Scientist: The target is an amidoligase family protein from Eubacteriales: FRDQYFGCEIELTGINRATAAQTLADLFGTRAEHSGGGYDAYRVKDLDSKEWKIVRDSSIHPECRRRSVLIGETYKVELNSPKLEYGEMEKLQEVVRSLRRAGGIVNDSCGMHVHVDASKHTPQPVFGAGRCHGTQRVHRHCEG

The starting design is a 68-residue minibinder: QLTVEEMIERIKARIARAKDPNSPFIIQLKVFLALLEELLARPGTKLKVPMSLPGRPPRFLTEEDLNQ

A model of the two together, with the target as the first chain:
Amino acid sequence: FRDQYFGCEIELTGINRATAAQTLADLFGTRAEHSGGGYDAYRVKDLDSKEWKIVRDSSIHPECRRRSVLIGETYKVELNSPKLEYGEMEKLQEVVRSLRRAGGIVNDSCGMHVHVDASKHTPQPVFGAGRCHGTQRVHRHCEG
Amino acid sequence: QLTVEEMIERIKARIARAKDPNSPFIIQLKVFLALLEELLARPGTKLKVPMSLPGRPPRFLTEEDLNQ
Repeated sequence: FRDQYFGCEIELTGINRATAAQTLADLFGTRAEHSGGGYDAYRVKDLDSKEWKIVRDSSIHPECRRRSVLIGETYKVELNSPKLEYGEMEKLQEVVRSLRRAGGIVNDSCGMHVHVDASKHTPQPVFGAGRCHGTQRVHRHCEG
Repeated sequence: QLTVEEMIERIKARIARAKDPNSPFIIQLKVFLALLEELLARPGTKLKVPMSLPGRPPRFLTEEDLNQ
């Protein structure tokens, strides 16, 4: 475990993407950058300069934590962690806890994907197409 | 299949009996457990848990995976 890296994608609702991104920014003491695009992406750097993303995920059935009513598509929220190492588990838990406290919830339409990178402590072996594209393809292929 | 609450209990048990606590599968379970304990879900929610193991196609975590 100490010699391995991991990352995760967590789908949630209950808060919108802007609120989720601001929650991370407040937790880290940094700023949320809204870059937009087809996934309505927000980017937030932590204090180790690692980038956390909040993006749209169309498969989520949106809802409000306090009211079980259909609300806008901006409540279709996916958190994408950066590559994390041993000892960063508590930071990840604080991120998720902060999103929960801000109103984040999960339902039957949501998924949680964890990937483990077992490469030889070389965080950036490249064999062609970039890993972020591969990660997105794998994530999309995992939708059920 | 499993609710979030059931998954937490089964994952704890599976980790506790693991012969190799650092296998990619067990590490994934440890990360899942850490996250499941922080999430808020309505009672009875059955969260989707895709898995990615090296050299394997992605699939969902099943009850059978946790019974071994």

Where do they meet?

Colleague: The structures are computer models, and the effects on binding are predicted from them, not measured. The binder's second helix lies across a hydrophobic patch formed by target F6, C8, I10, M89, L92, V96, M112 and V114, with R97 and R100 at its rim. The binder loop that follows passes target I105 to D108, then a binder strand runs beside target C110 to H113.

Scientist: Does E38W make the binder–target association less stable?

Colleague: Yes, it is predicted to be far less stable. From the binder helix, E38 rests against target Q93, V96 and R97 and forms salt bridges with R97 and R100. Tryptophan only grazes target V96 and R100, and binder L35 loses touch with target C8. The large ring probably fits this polar rim poorly. The starting design remains the incumbent.

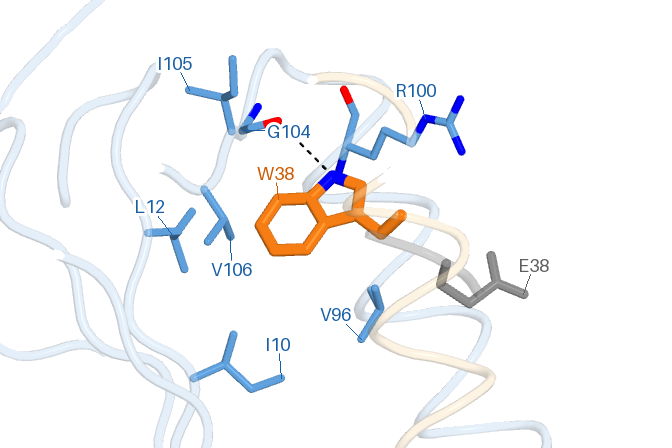
E38W near target V96, R100 and I105, with the old side chain gray, the new one orange and target residues blue. These views use one predicted model apiece and draw its polar contacts as dashes; the text follows the consensus of the predictions, so the two can differ.

Scientist: Does I27Y/L35F/T45H improve complementarity at the interface?

Colleague: No, predicted binding worsens sharply, so the candidate is dropped. Y27 adds hydrogen bonds to the target backbone at Q4 and Y86, as H45 does at N107 and D108. But where L35 nestles among target C8, I10, L92 and M112, phenylalanine trades C8 and L92 for V96. The binder shifts, and its L40 loses a backbone bond to target V106. The ring at 35 may be too bulky, though its effect isn't isolated.

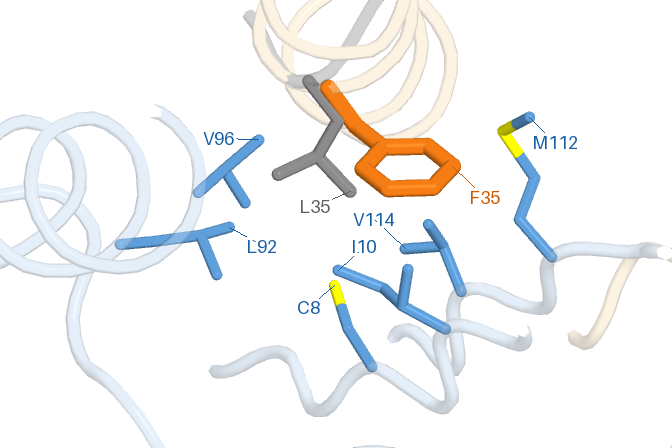
L35F among target C8, I10, L92, V96 and M112.

Scientist: Is this binder improved by R42P/K48P?

Colleague: It appears not; computed binding worsens. In the binder loop, P42 gives up the salt bridge to target E63. In the strand, K48 pairs its backbone with target C110 and M112, whereas proline, lacking an amide hydrogen, keeps only the M112 bond. Binder L40 also loses its hold on target I105 and V106. These losses may add up, and neither replacement is kept.

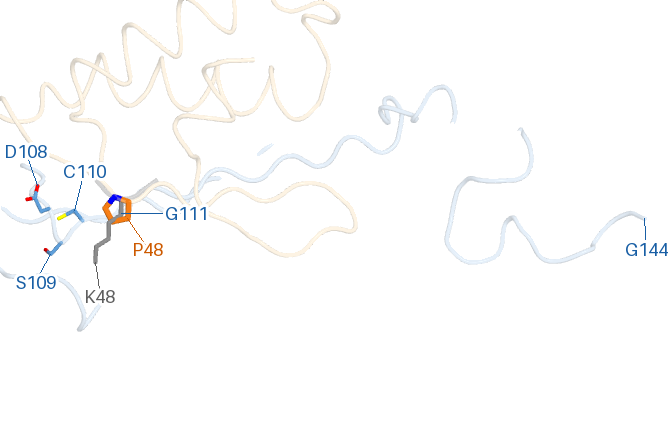
K48P beside target D108, C110 and G111.

Scientist: Before I put F32Y/L35I/K48P on the order sheet, does it hurt binding?

Colleague: No, the prediction is essentially neutral, so the incumbent stays. On the helix, Y32 still lies against target M112 and V114 and adds a hydrogen bond to the V114 backbone, while I35 keeps leucine's partners. P48 loses the backbone bonds to target C110 and M112. A gain in the helix could be offsetting a loss in the strand.

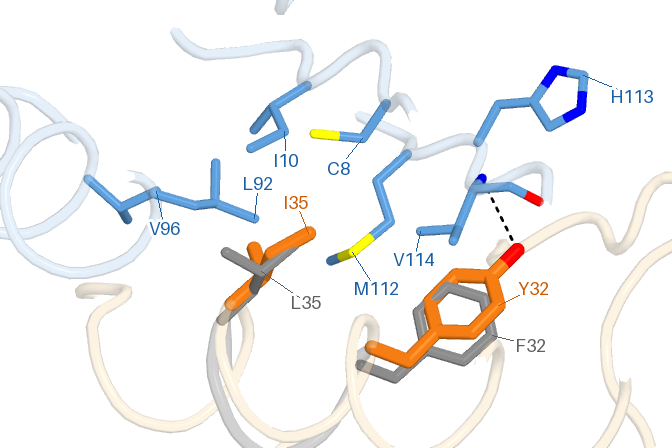
L35I and F32Y near target C8, I10, L92, M112 and V114.

Scientist: Is binding worse or better with V31I/K48P?

Colleague: Worse, by prediction, and both are discarded. I31 meets the same target residues as valine, F6, M89 and V114, but the binder shifts. P48 again loses the backbone pairing, and binder S52 loses its hydrogen bond to target H113. A loosened strand is a plausible cause, though the extra bulk on the helix may contribute.

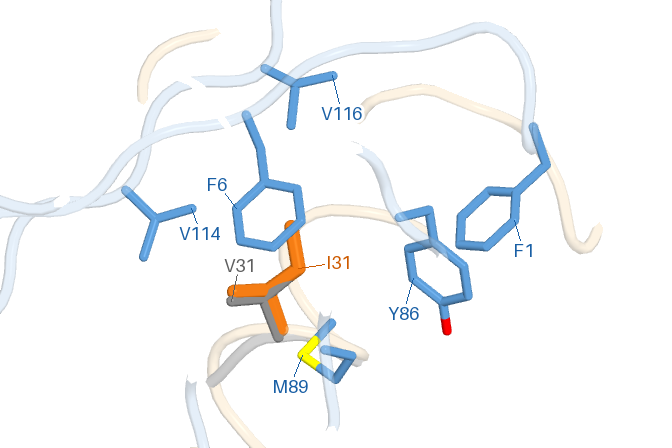
V31I facing target F6, M89 and V114.

Scientist: Does F32M/M51I make the association less stable?

Colleague: No, the modelled association becomes more stable, and this candidate is the new incumbent. M32 covers target M112 and V114, as phenylalanine does. Strand position 51 stays peripheral, brushing target H113 and now V114. Flexible methionine might settle better than a rigid ring, but the contacts don't explain the gain or show which replacement supplies it.

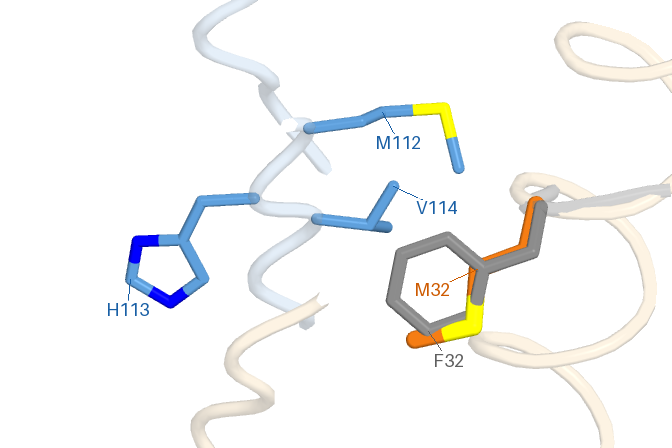
F32M beside target M112, H113 and V114.

Scientist: Does L36W/L40S give a better fit to the target?

Colleague: No, binding is expected to worsen, so both leucines stay. On the helix, W36 reaches only target M112, just as leucine does. In the loop, S40 keeps the backbone bond to target V106 and hydrogen-bonds to R65, but no longer lies against I105. Binder L47 also leaves target G111. Either reduced nonpolar contact or tryptophan's bulk could be responsible.

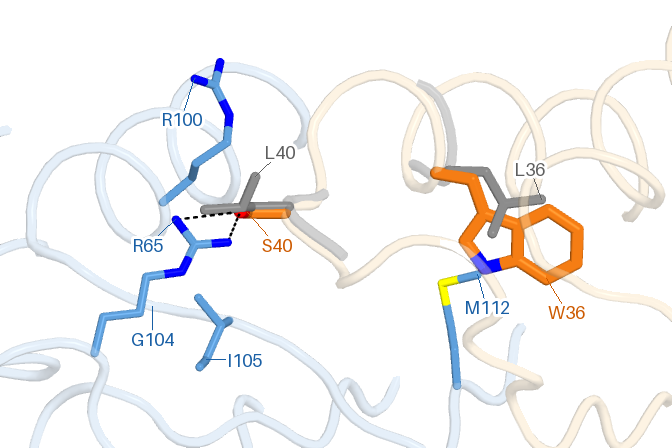
L40S and L36W with target R65, R100, I105 and M112.

Scientist: Is the binder improved by A34K/L40K/P50R?

Colleague: It appears so in the predictions, and all three join the incumbent. P50 simply rests on target H113, whereas R50 also makes backbone hydrogen bonds with target M112 and V114, and binder S52 now pairs with V114 too. Removing proline frees an amide hydrogen, which plausibly extends the strand pairing. K34 still contacts target M89 and Q93, though without alanine's backbone bond, and K40 preserves leucine's contacts. No single replacement can take the credit.

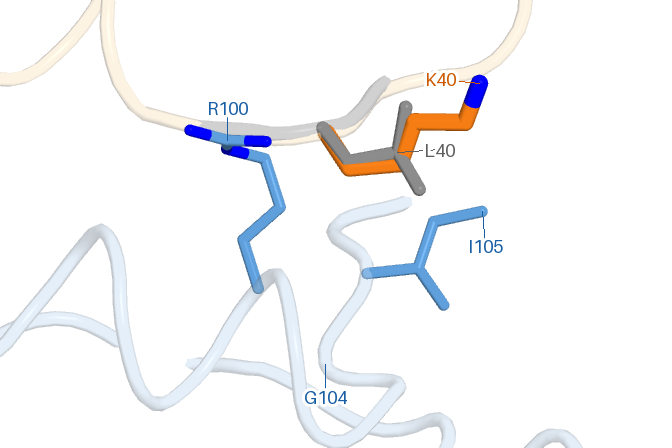
L40K beside target R100, G104 and I105.

Scientist: Before I order L39E/R42M, tell me: does it hurt binding?

Colleague: Yes, predicted binding suffers badly, and the pair is rejected. Loop residue L39 sits against hydrophobic target V96 and V106, which glutamate hardly reaches. M42 cannot keep the salt bridge to target E63, and binder K40 loses its contacts with target I105 and V106. Putting a charge on a greasy surface seems the likeliest problem, though L39E isn't tested alone.

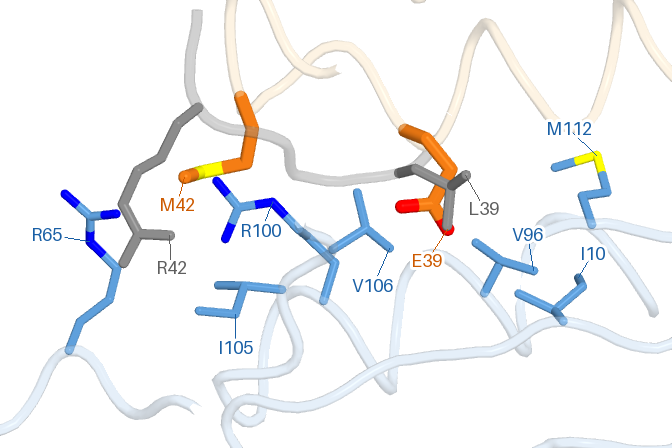
L39E and R42M near target V96, R100, I105 and V106.

Scientist: Is binding worse or better with R42K/R50S?

Colleague: Neither; computed binding is about the same, and the incumbent stands. K42 loses the bridge to target E63 and finds no lasting partner. S50 keeps the backbone pairing with target M112 and V114 and hydrogen-bonds to H113. That suggests the backbone at 50 matters more than the arginine side chain.

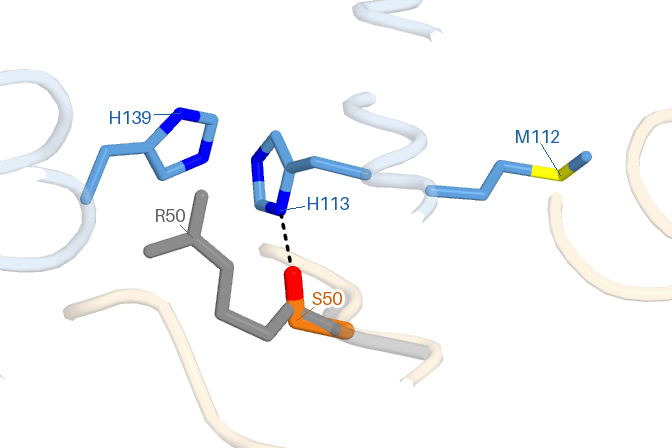
R50S near target M112, H113 and H139.

Scientist: Does R42H/K46T destabilize the association?

Colleague: No, predicted stability is about the same, so neither is adopted. H42 replaces the salt bridge to target E63 with a hydrogen bond and leans on I105 and N107. Further along the loop, T46 retains the bond to target D108, which uses the binder's backbone and presumably needs no lysine.

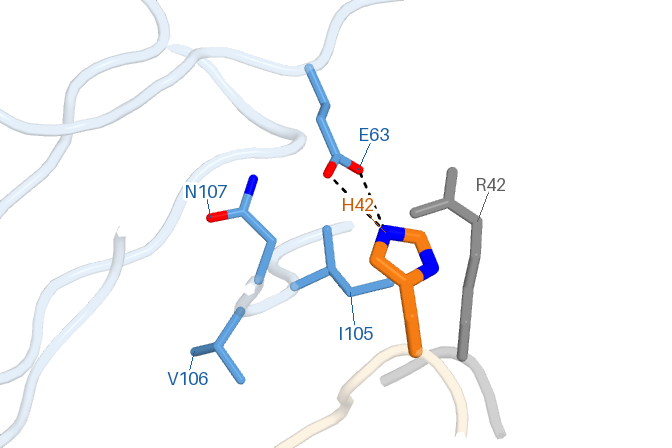
R42H with target E63, I105 and N107.

Scientist: Does E38W/R42H/R50Y improve complementarity?

Colleague: No, modelled binding is far worse, and the incumbent stays. H42 again hydrogen-bonds to target E63, and Y50 preserves the strand pairing. W38 touches target R97 but forfeits the salt bridges and the packing against Q93 and V96. Binder K40 also ends up near the like charge of target R100. Tryptophan is the main suspect, given its effect alone.

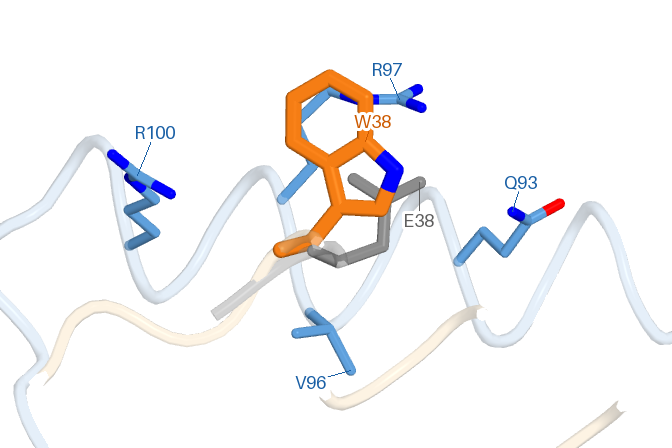
E38W facing target Q93, V96, R97 and R100.

Scientist: Is the binder improved by R42P alone?

Colleague: It appears not; the prediction hardly changes, and arginine stays. The bridge to target E63 disappears, as does binder K40's backbone bond to target V106, while binder N22 and L39 gain contacts with target R2 and M112, respectively. The bridge looks dispensable here, so the earlier double-proline setback may owe more to K48P or to the combination.

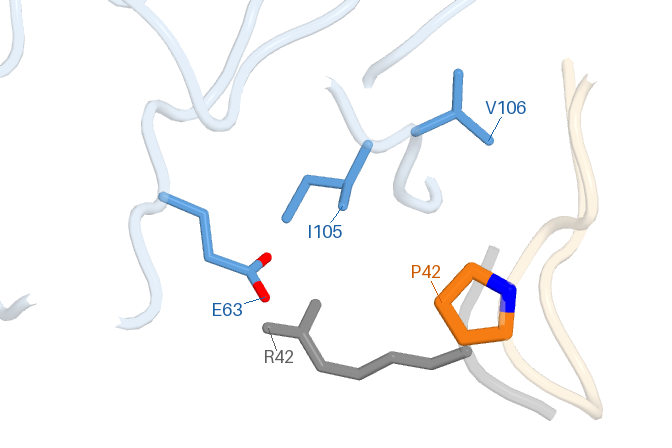
R42P near target E63, I105 and V106.

Scientist: Before N22S/E38N/R50Q goes on the order sheet, does it hurt binding?

Colleague: No, it is predicted to be essentially neutral, and it isn't carried forward. Loop position 22 only skims target Q4 either way, and Q50 keeps the strand pairing. N38 loses the salt bridges but hydrogen-bonds to target Q93 and R97 and still contacts V96. A compact polar residue apparently can serve here, so tryptophan's penalty is probably more than lost charge.

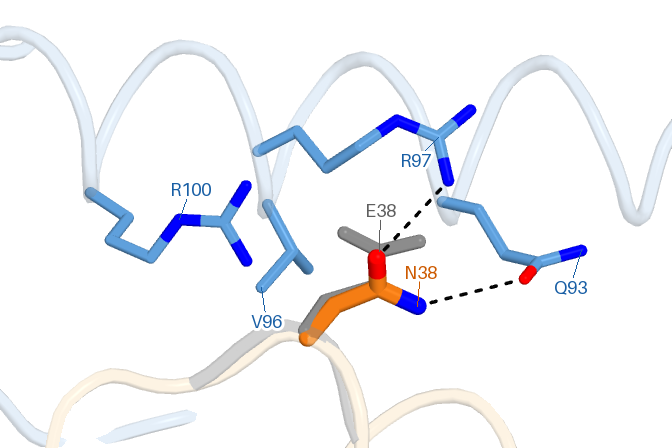
E38N among target Q93, V96, R97 and R100.

Scientist: Is binding worse or better with R42D/K48Y/R50Q?

Colleague: Neither; expected binding is about unchanged, leaving the incumbent in place. With its charge reversed, position 42 bridges to target R65 instead of E63. Y48 and Q50 retain the backbone bonds to target C110, M112 and V114, consistent with a strand that accepts varied side chains.

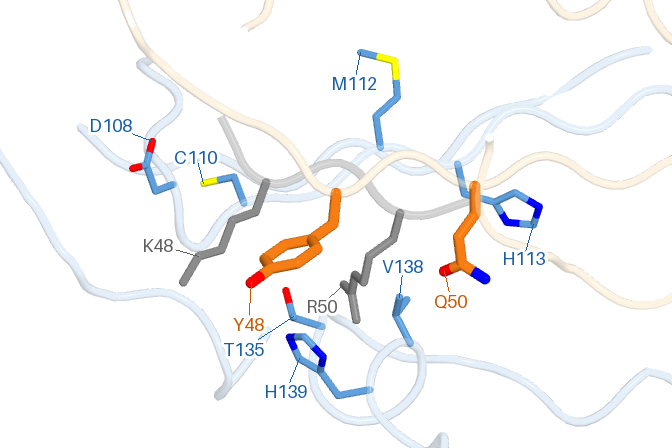
K48Y and R50Q near target C110, M112, H113 and V138.

Scientist: Does Q28A make the association less stable?

Colleague: No, it is predicted to be more stable, and the replacement is kept. On the helix, Q28 hydrogen-bonds to the target's V114 backbone and presses against V114 and V116, which alanine scarcely reaches. Those losses don't explain a gain. However, binder S52 pairs with both of those target residues in the resulting model, so a smaller side chain may leave the strand more room.

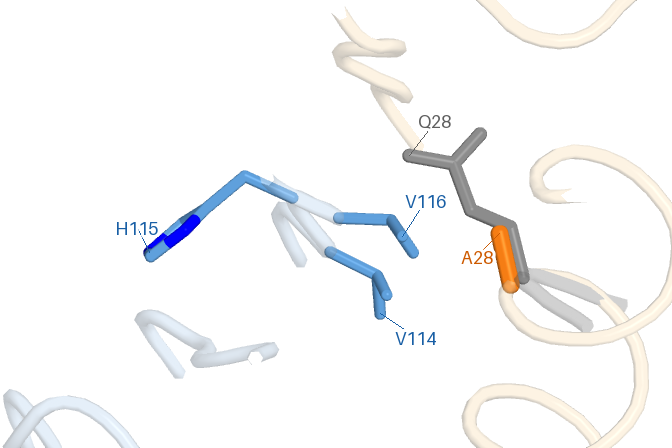
Q28A beside target V114, H115 and V116.

Scientist: Which design comes out best overall?

Colleague: The one carrying Q28A/F32M/A34K/L40K/P50R/M51I, predicted to bind far better than the start: QLTVEEMIERIKARIARAKDPNSPFIIALKVMLKLLEELKARPGTKLKVRISLPGRPPRFLTEEDLNQ

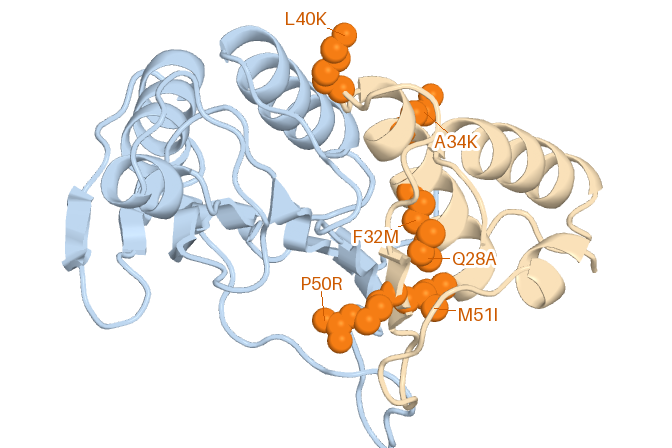
The final complex, with the target pale blue, the binder pale orange and side chains that differ from the start as orange spheres.

Scientist: What does this target want from a binder?

Colleague: The predictions favor moderately sized hydrophobic side chains at binder 31, 32, 35, 36 and 39, covering the target patch around F6, I10, M89, V96, M112 and V114, with a small residue at 28. At binder 38 they favor glutamate, or perhaps asparagine, facing target Q93, R97 and R100. At 40, leucine or lysine offers a carbon chain to lie against target R100 and I105.

They also favor a binder strand whose backbone at 48, 50 and 52 pairs with target C110, M112, V114 and V116. Side chains at 48 and 50 can vary if that pairing survives, and loop position 42 is permissive. The clearest thing to avoid is tryptophan at 38. Proline at 48 or 50, large rings at 35 or 36, a negative charge at 39 and serine at 40 also look unfavorable, though that evidence comes only from combined replacements.